The target was an acylphosphatase from Bacillota: MIRKHIRFYGWVQGVGFRWRARHAADLVGAVGWVRNESDGSVSMEIQGTEEEIDRVILMIEQGSYVRIESMDVRTVPTEPDEHGFRIR

The starting binder was a 119-residue nanobody: DVQLVESGGGLVQAGGSLRLSCAASGFTVGDDRSYWGRQAPGKGREWVSGILPREGFTAYASSVKGRFTISRDNAKNTLYLQMNNLKPEDTALYYCAKRPLARPSRIYWGQGTQVTVSS

All structures and binding effects described here were predicted, and none were measured. Residues are numbered sequentially along each chain, not by an antibody scheme.

The site had two parts. A target helix presented E50, E51, D54, R55, E61 and Q62 around the hydrophobic I57, L58 and M59, and beside it lay a strand running from R67 to V73, with K4 nearby. At the start, the nanobody met the helix with R33 of CDR1, framework W47, and L52, R54, F57 and A59 of CDR2, while CDR3 reached across to the strand. Each mutant was compared with the parent sequence, meaning the best design up to that point.

The first mutant combined R99L and L101H in CDR3. R99 had formed a salt bridge with target E61, hydrogen-bonded to the I68 backbone and rested on I68 and M71. L101 had lain against target D54, I57 and M71, its backbone bonded to K4. The pair ranked lower than the starting design. No reliable model of the complex emerged, so the loss of a charge pair and a hydrophobic contact is only a plausible explanation.

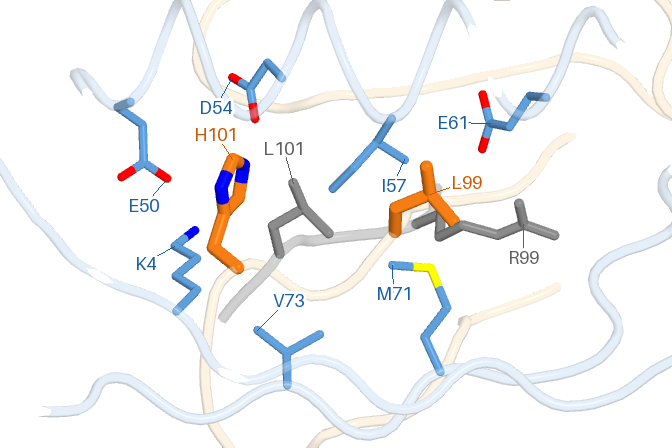
R99L and L101H, with old side chains in gray, new ones in orange, and target residues including D54, I57, E61 and M71 in blue. Each close-up shows one of several predicted models, with close polar atoms joined by dashes; a bond that most other predictions lack is treated as absent in the text.

A102G and P104N changed two CDR3 residues that did little at the interface: A102 grazed target K4, and P104 had no lasting partner. This mutant ranked far higher and became the parent sequence. G102 made a backbone-to-backbone hydrogen bond with target V73, N104 brushed S70 and M71, and binder Y35 gained a hydrogen bond to target E61. Glycine widens the range of backbone angles and removing proline frees an amide, so the loop probably settled more easily along the strand, though neither mutation was tested alone.

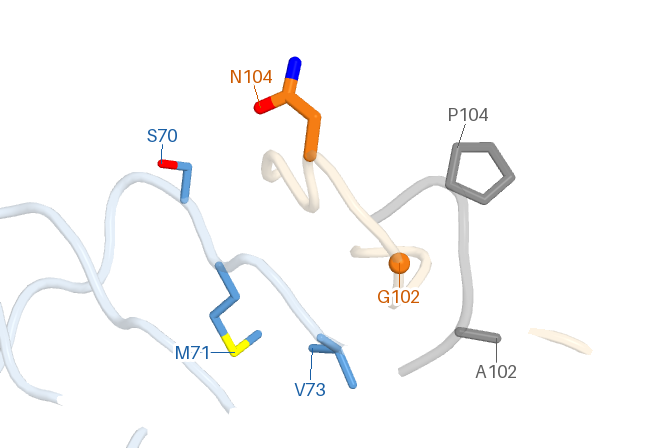
A102G and P104N beside target S70, M71 and V73.

Next came L52F with R103Y. L52 had sat against D54, R55 and L58 of the target helix, while R103 formed a salt bridge with target D72 and lay against the like-charged R74. Predicted binding weakened sharply. The complex could not be modelled with confidence, leaving open whether crowding at the helix, the missing charge or something else was responsible.

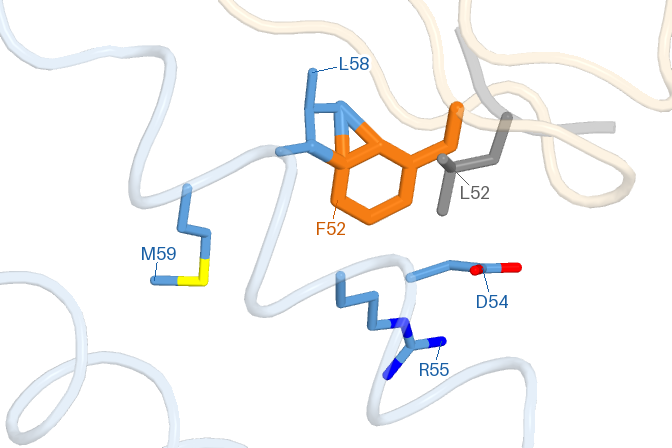
L52F with target D54, R55, L58 and M59.

R33F was then made alone. The arginine had formed salt bridges with target D54 and E61, bonded to the D54 backbone and leaned on I57. The mutant ranked far below the parent sequence. The phenyl ring lay against target D54, I57 and L58, but in this background the nonpolar contact apparently did not repay the lost charge pairs.

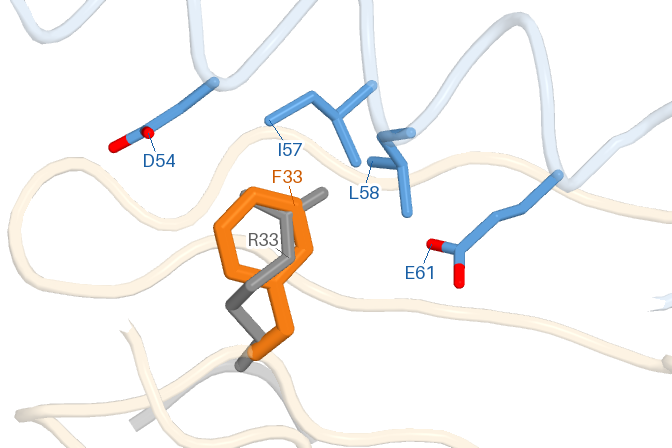
R33F facing target D54, I57, L58 and E61.

R33Y and L52R together replaced the arginine bridging target D54 and E61 and the leucine covering D54, R55 and L58. They were predicted to impair binding severely. There was no trustworthy placement of the nanobody to inspect, although an arginine at position 52 might have been repelled by target R55.

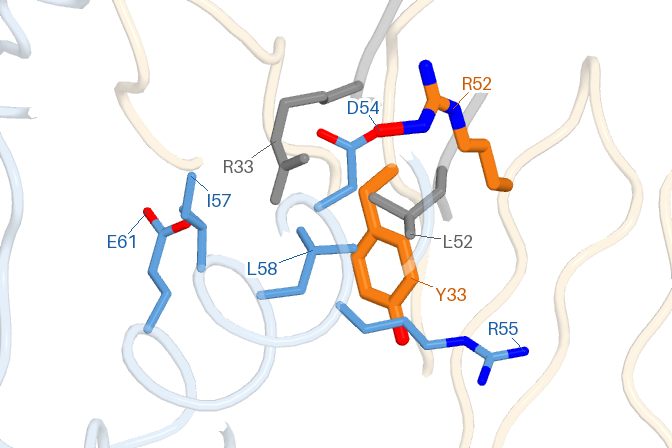
R33Y and L52R near target D54, R55, I57, L58 and E61.

G102I put a branched side chain on the residue whose backbone bonded to target V73. It ranked lower. The isoleucine only skimmed target M71, D72 and V73, and the hydrogen bond was gone, suggesting that a close backbone approach was worth more here than added hydrophobic surface.

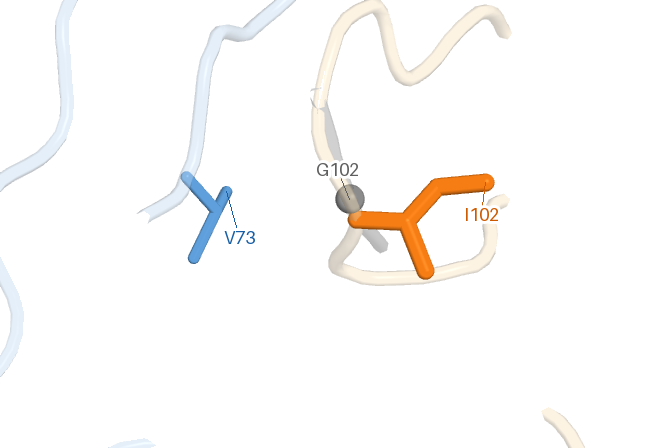
G102I next to target V73.

Another mutant paired R33F with E55S. R33 had engaged target D54 and E61, and binder E55 had touched target E51 and formed a salt bridge with R55. The combination was predicted to weaken binding. F33 again covered target D54, I57 and L58, S55 hydrogen-bonded to E51, and CDR3 gained bonds to the strand. These may have softened the penalty seen with R33F alone, without cancelling it.

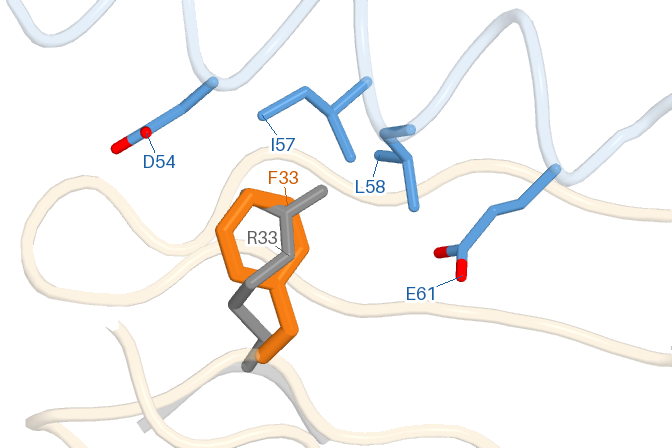
R33F among target D54, I57, L58 and E61.

R33L with F57S exchanged the same salt-bridging arginine along with a ring that had spanned target R55, L58 and M59. The ranking fell a long way. L33 reached only target L58, and S57 made a hydrogen bond to R55. Giving up both charge pairing and aromatic cover on the helix was probably too costly.

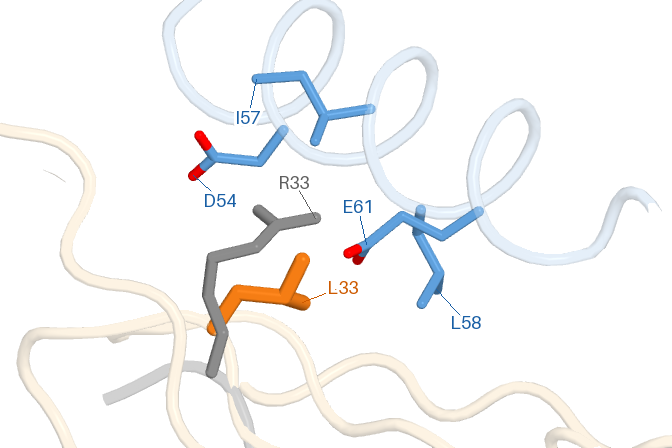
R33L with target D54, I57, L58 and E61.

In CDR3, L101F and R103Y replaced a leucine resting on target M71 and the arginine paired with target D72. This mutant ranked much lower. F101 touched more of the target, namely K4, I57, M71 and V73, but Y103 made only glancing contact and binder G102 lost its bond to V73. The larger rings may have held the loop away from the strand.

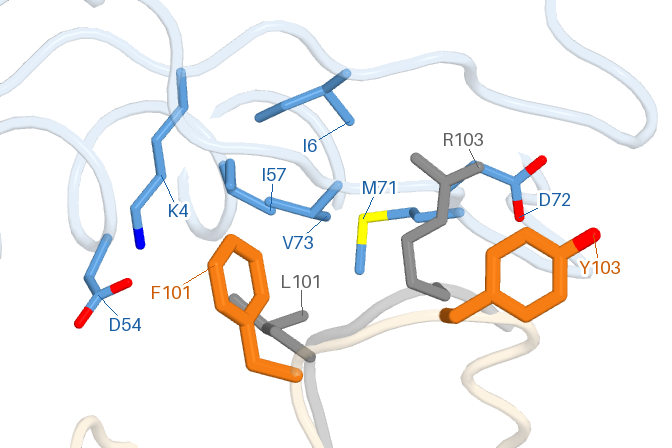
L101F and R103Y with target residues including K4, I57, M71, D72 and V73.

R33I and R103P substituted two arginines, the first paired with target D54 and E61 and the second with D72. A large loss of binding was predicted. I33 contacted only target I57, and P103 scarcely reached D72 and V73. The bond from binder G102 to target V73 and the salt bridge from binder E55 to target R55 also disappeared, so both halves of the interface seem to have suffered.

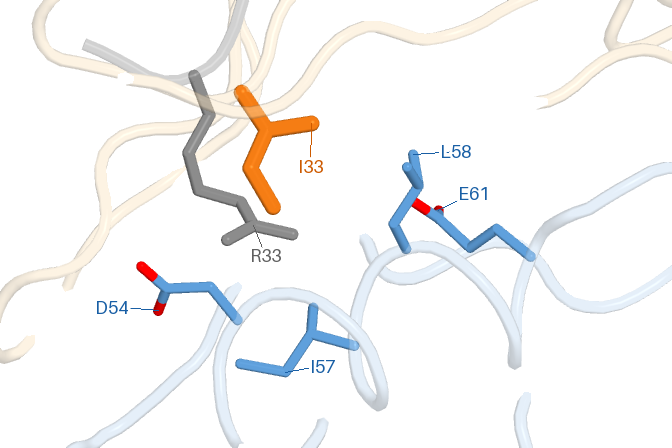
R33I beside target D54, I57, L58 and E61.

A59S added a hydroxyl to a small CDR2 residue that sat against target L58. It ranked below the parent sequence. The serine kept that contact and hydrogen-bonded to target Q62, but the backbone of binder Y60 lost its own bond to Q62, and binder F57 slipped off target M59. The hydroxyl probably just traded one bond for another while being costlier to bury.

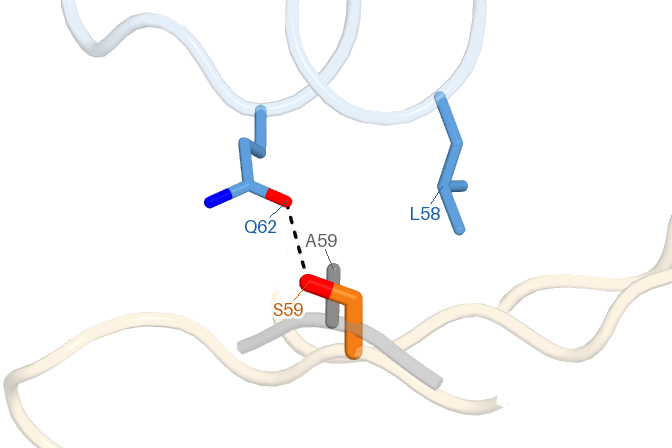
A59S with target L58 and Q62.

L52T shortened the side chain lying on target D54, R55 and L58. The mutation was predicted to strengthen binding and was carried forward. T52 still met target D54 and L58, while binder P53 now reached D54 and binder L101 reached V73. The smaller residue likely let CDR2 sit more snugly on the helix.

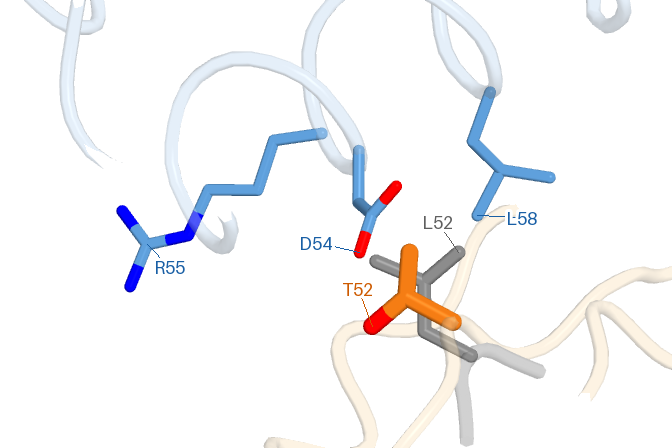
L52T against target D54, R55 and L58.

On this new parent sequence, R33F was combined with P100K. R33 still held its salt bridges to target D54 and E61 and touched I57 and L58, whereas P100 had no persistent target contact. The mutant ranked higher, and both mutations were kept. F33 lay on target D54, I57 and L58, binder Y35 gained contact with L58, and K100 found no steady partner. Since F33 had the same neighbours as in the earlier mutants, its contacts do not explain the reversal. T52 may have made room for the ring, or K100 may have relaxed CDR3 or restored positive charge.

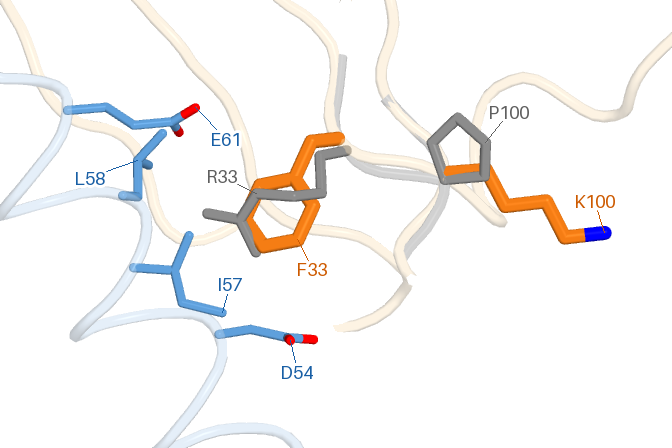
R33F and P100K, shown with target D54, I57, L58 and E61.

T52N came with S105M. T52 had contacted target D54 and L58, and S105 had rested on target M71, bonding backbone to backbone. Predicted binding was greatly impaired. Both new residues kept those contacts, with N52 adding a bond to the target D54 backbone and M105 reaching V73. However, binder P53, F57 and A59 each lost a contact with the helix, and binder R45 approached the like-charged target R67, which suggests a less favorable seating overall.

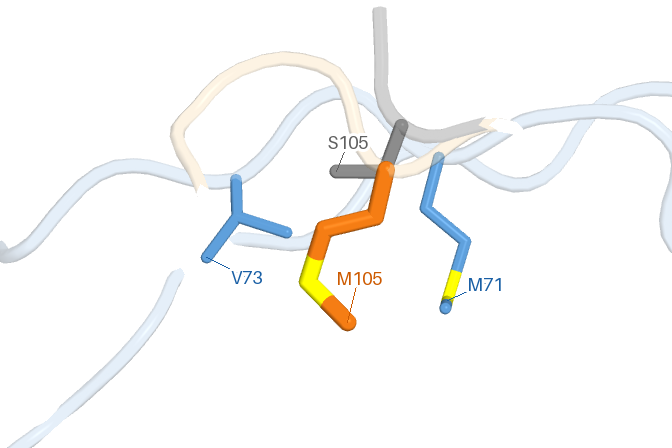
S105M beside target M71 and V73.

F57S and S105D altered the ring over target R55, L58 and M59 and the serine bonded to target M71. Together they ranked lower. D105 kept the backbone pairing and added a bond to the M71 backbone, but S57 touched only target R55. Lost hydrophobic packing on the helix seems the likelier cause, although the two effects were not separated.

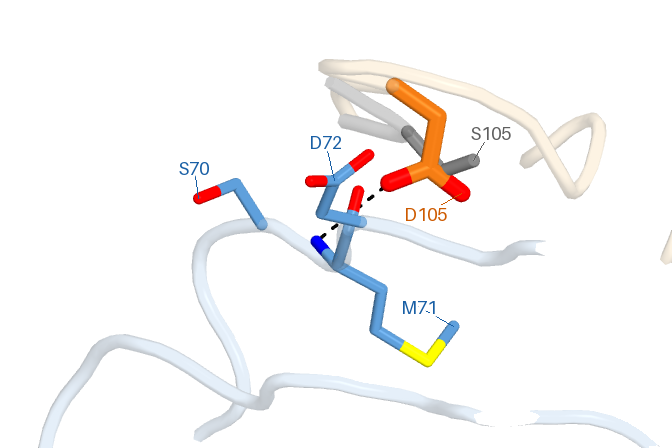
S105D with target S70, M71 and D72.

L101R and G102Y replaced the leucine on target M71 and V73 and the glycine bonded to the V73 backbone. The pair was predicted to weaken binding. R101 turned to form salt bridges with target E50 and D54, and Y102 merely grazed V73. The new charge pairs apparently did not make up for the looser hold on the strand.

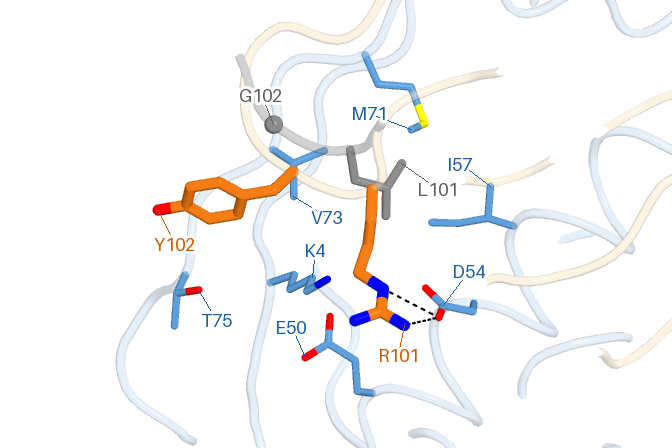
L101R and G102Y with target residues including E50, D54, M71 and V73.

F33Y and L101Y placed tyrosines where F33 had covered target D54, I57 and L58 and L101 had covered M71 and V73. This mutant ranked far lower. Y33 hydrogen-bonded to target D54 and Y101 to K4, yet neither Y33 nor binder F57 now contacted target L58, and binder N104 lost its backbone bond to target M71. The added bulk and polarity may have disturbed the surrounding fit.

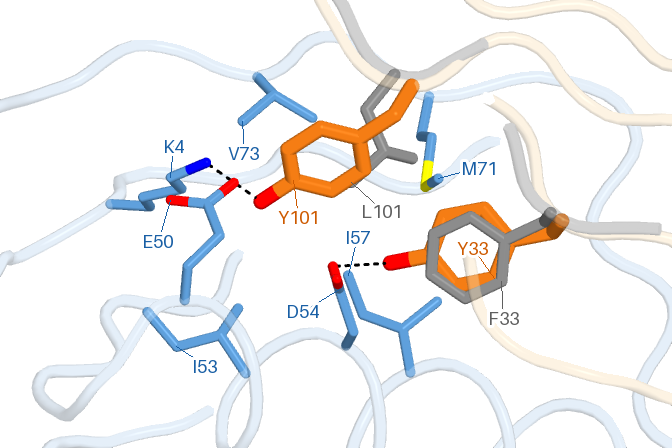
F33Y and L101Y with target residues including K4, D54, I57, M71 and V73.

The best design overall carried R33F, L52T, P100K, A102G and P104N. It ranked far higher than the start, and its interface was modelled with confidence.

Its sequence was: DVQLVESGGGLVQAGGSLRLSCAASGFTVGDDFSYWGRQAPGKGREWVSGITPREGFTAYASSVKGRFTISRDNAKNTLYLQMNNLKPEDTALYYCAKRKLGRNSRIYWGQGTQVTVSS

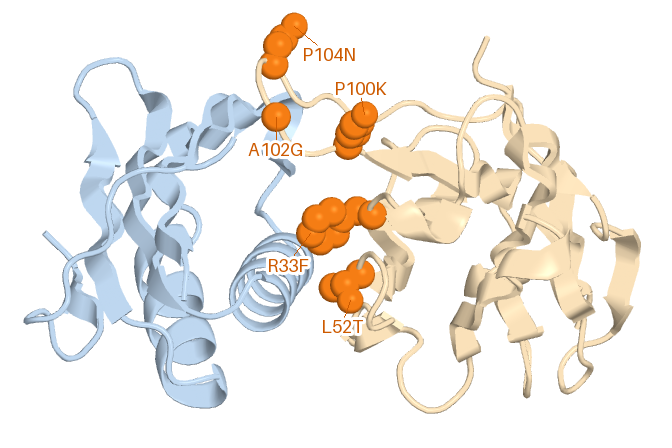
The whole final complex, with the target in pale blue, the binder in pale orange and side chains that differ from the start as orange spheres.

The predictions favored a binder that packed closely around target L58 and paired its backbone with the neighbouring strand. On the helix, that meant an aromatic F57, a small nonpolar A59 and a compact T52. Around them, binder Y35 and R99 bonded to target E61, binder E55 paired with target R55, and binder W47 and Y60 met target Q62. Position 33 depended on context, with phenylalanine preferred to arginine only alongside T52 and K100.

Along the strand, the predictions favored a moderately sized aliphatic L101 against target M71 and V73, glycine at binder position 102, and a loop that let G102, N104 and S105 make backbone hydrogen bonds to target residues 71 to 73. They disfavored mutants with rings or arginine at binder position 101, bulk at 102, or serine at 57 or 59, though most of these were seen only in double mutants. An extra hydrogen bond or salt bridge was generally a poor trade when it came at the expense of helix packing or backbone pairing.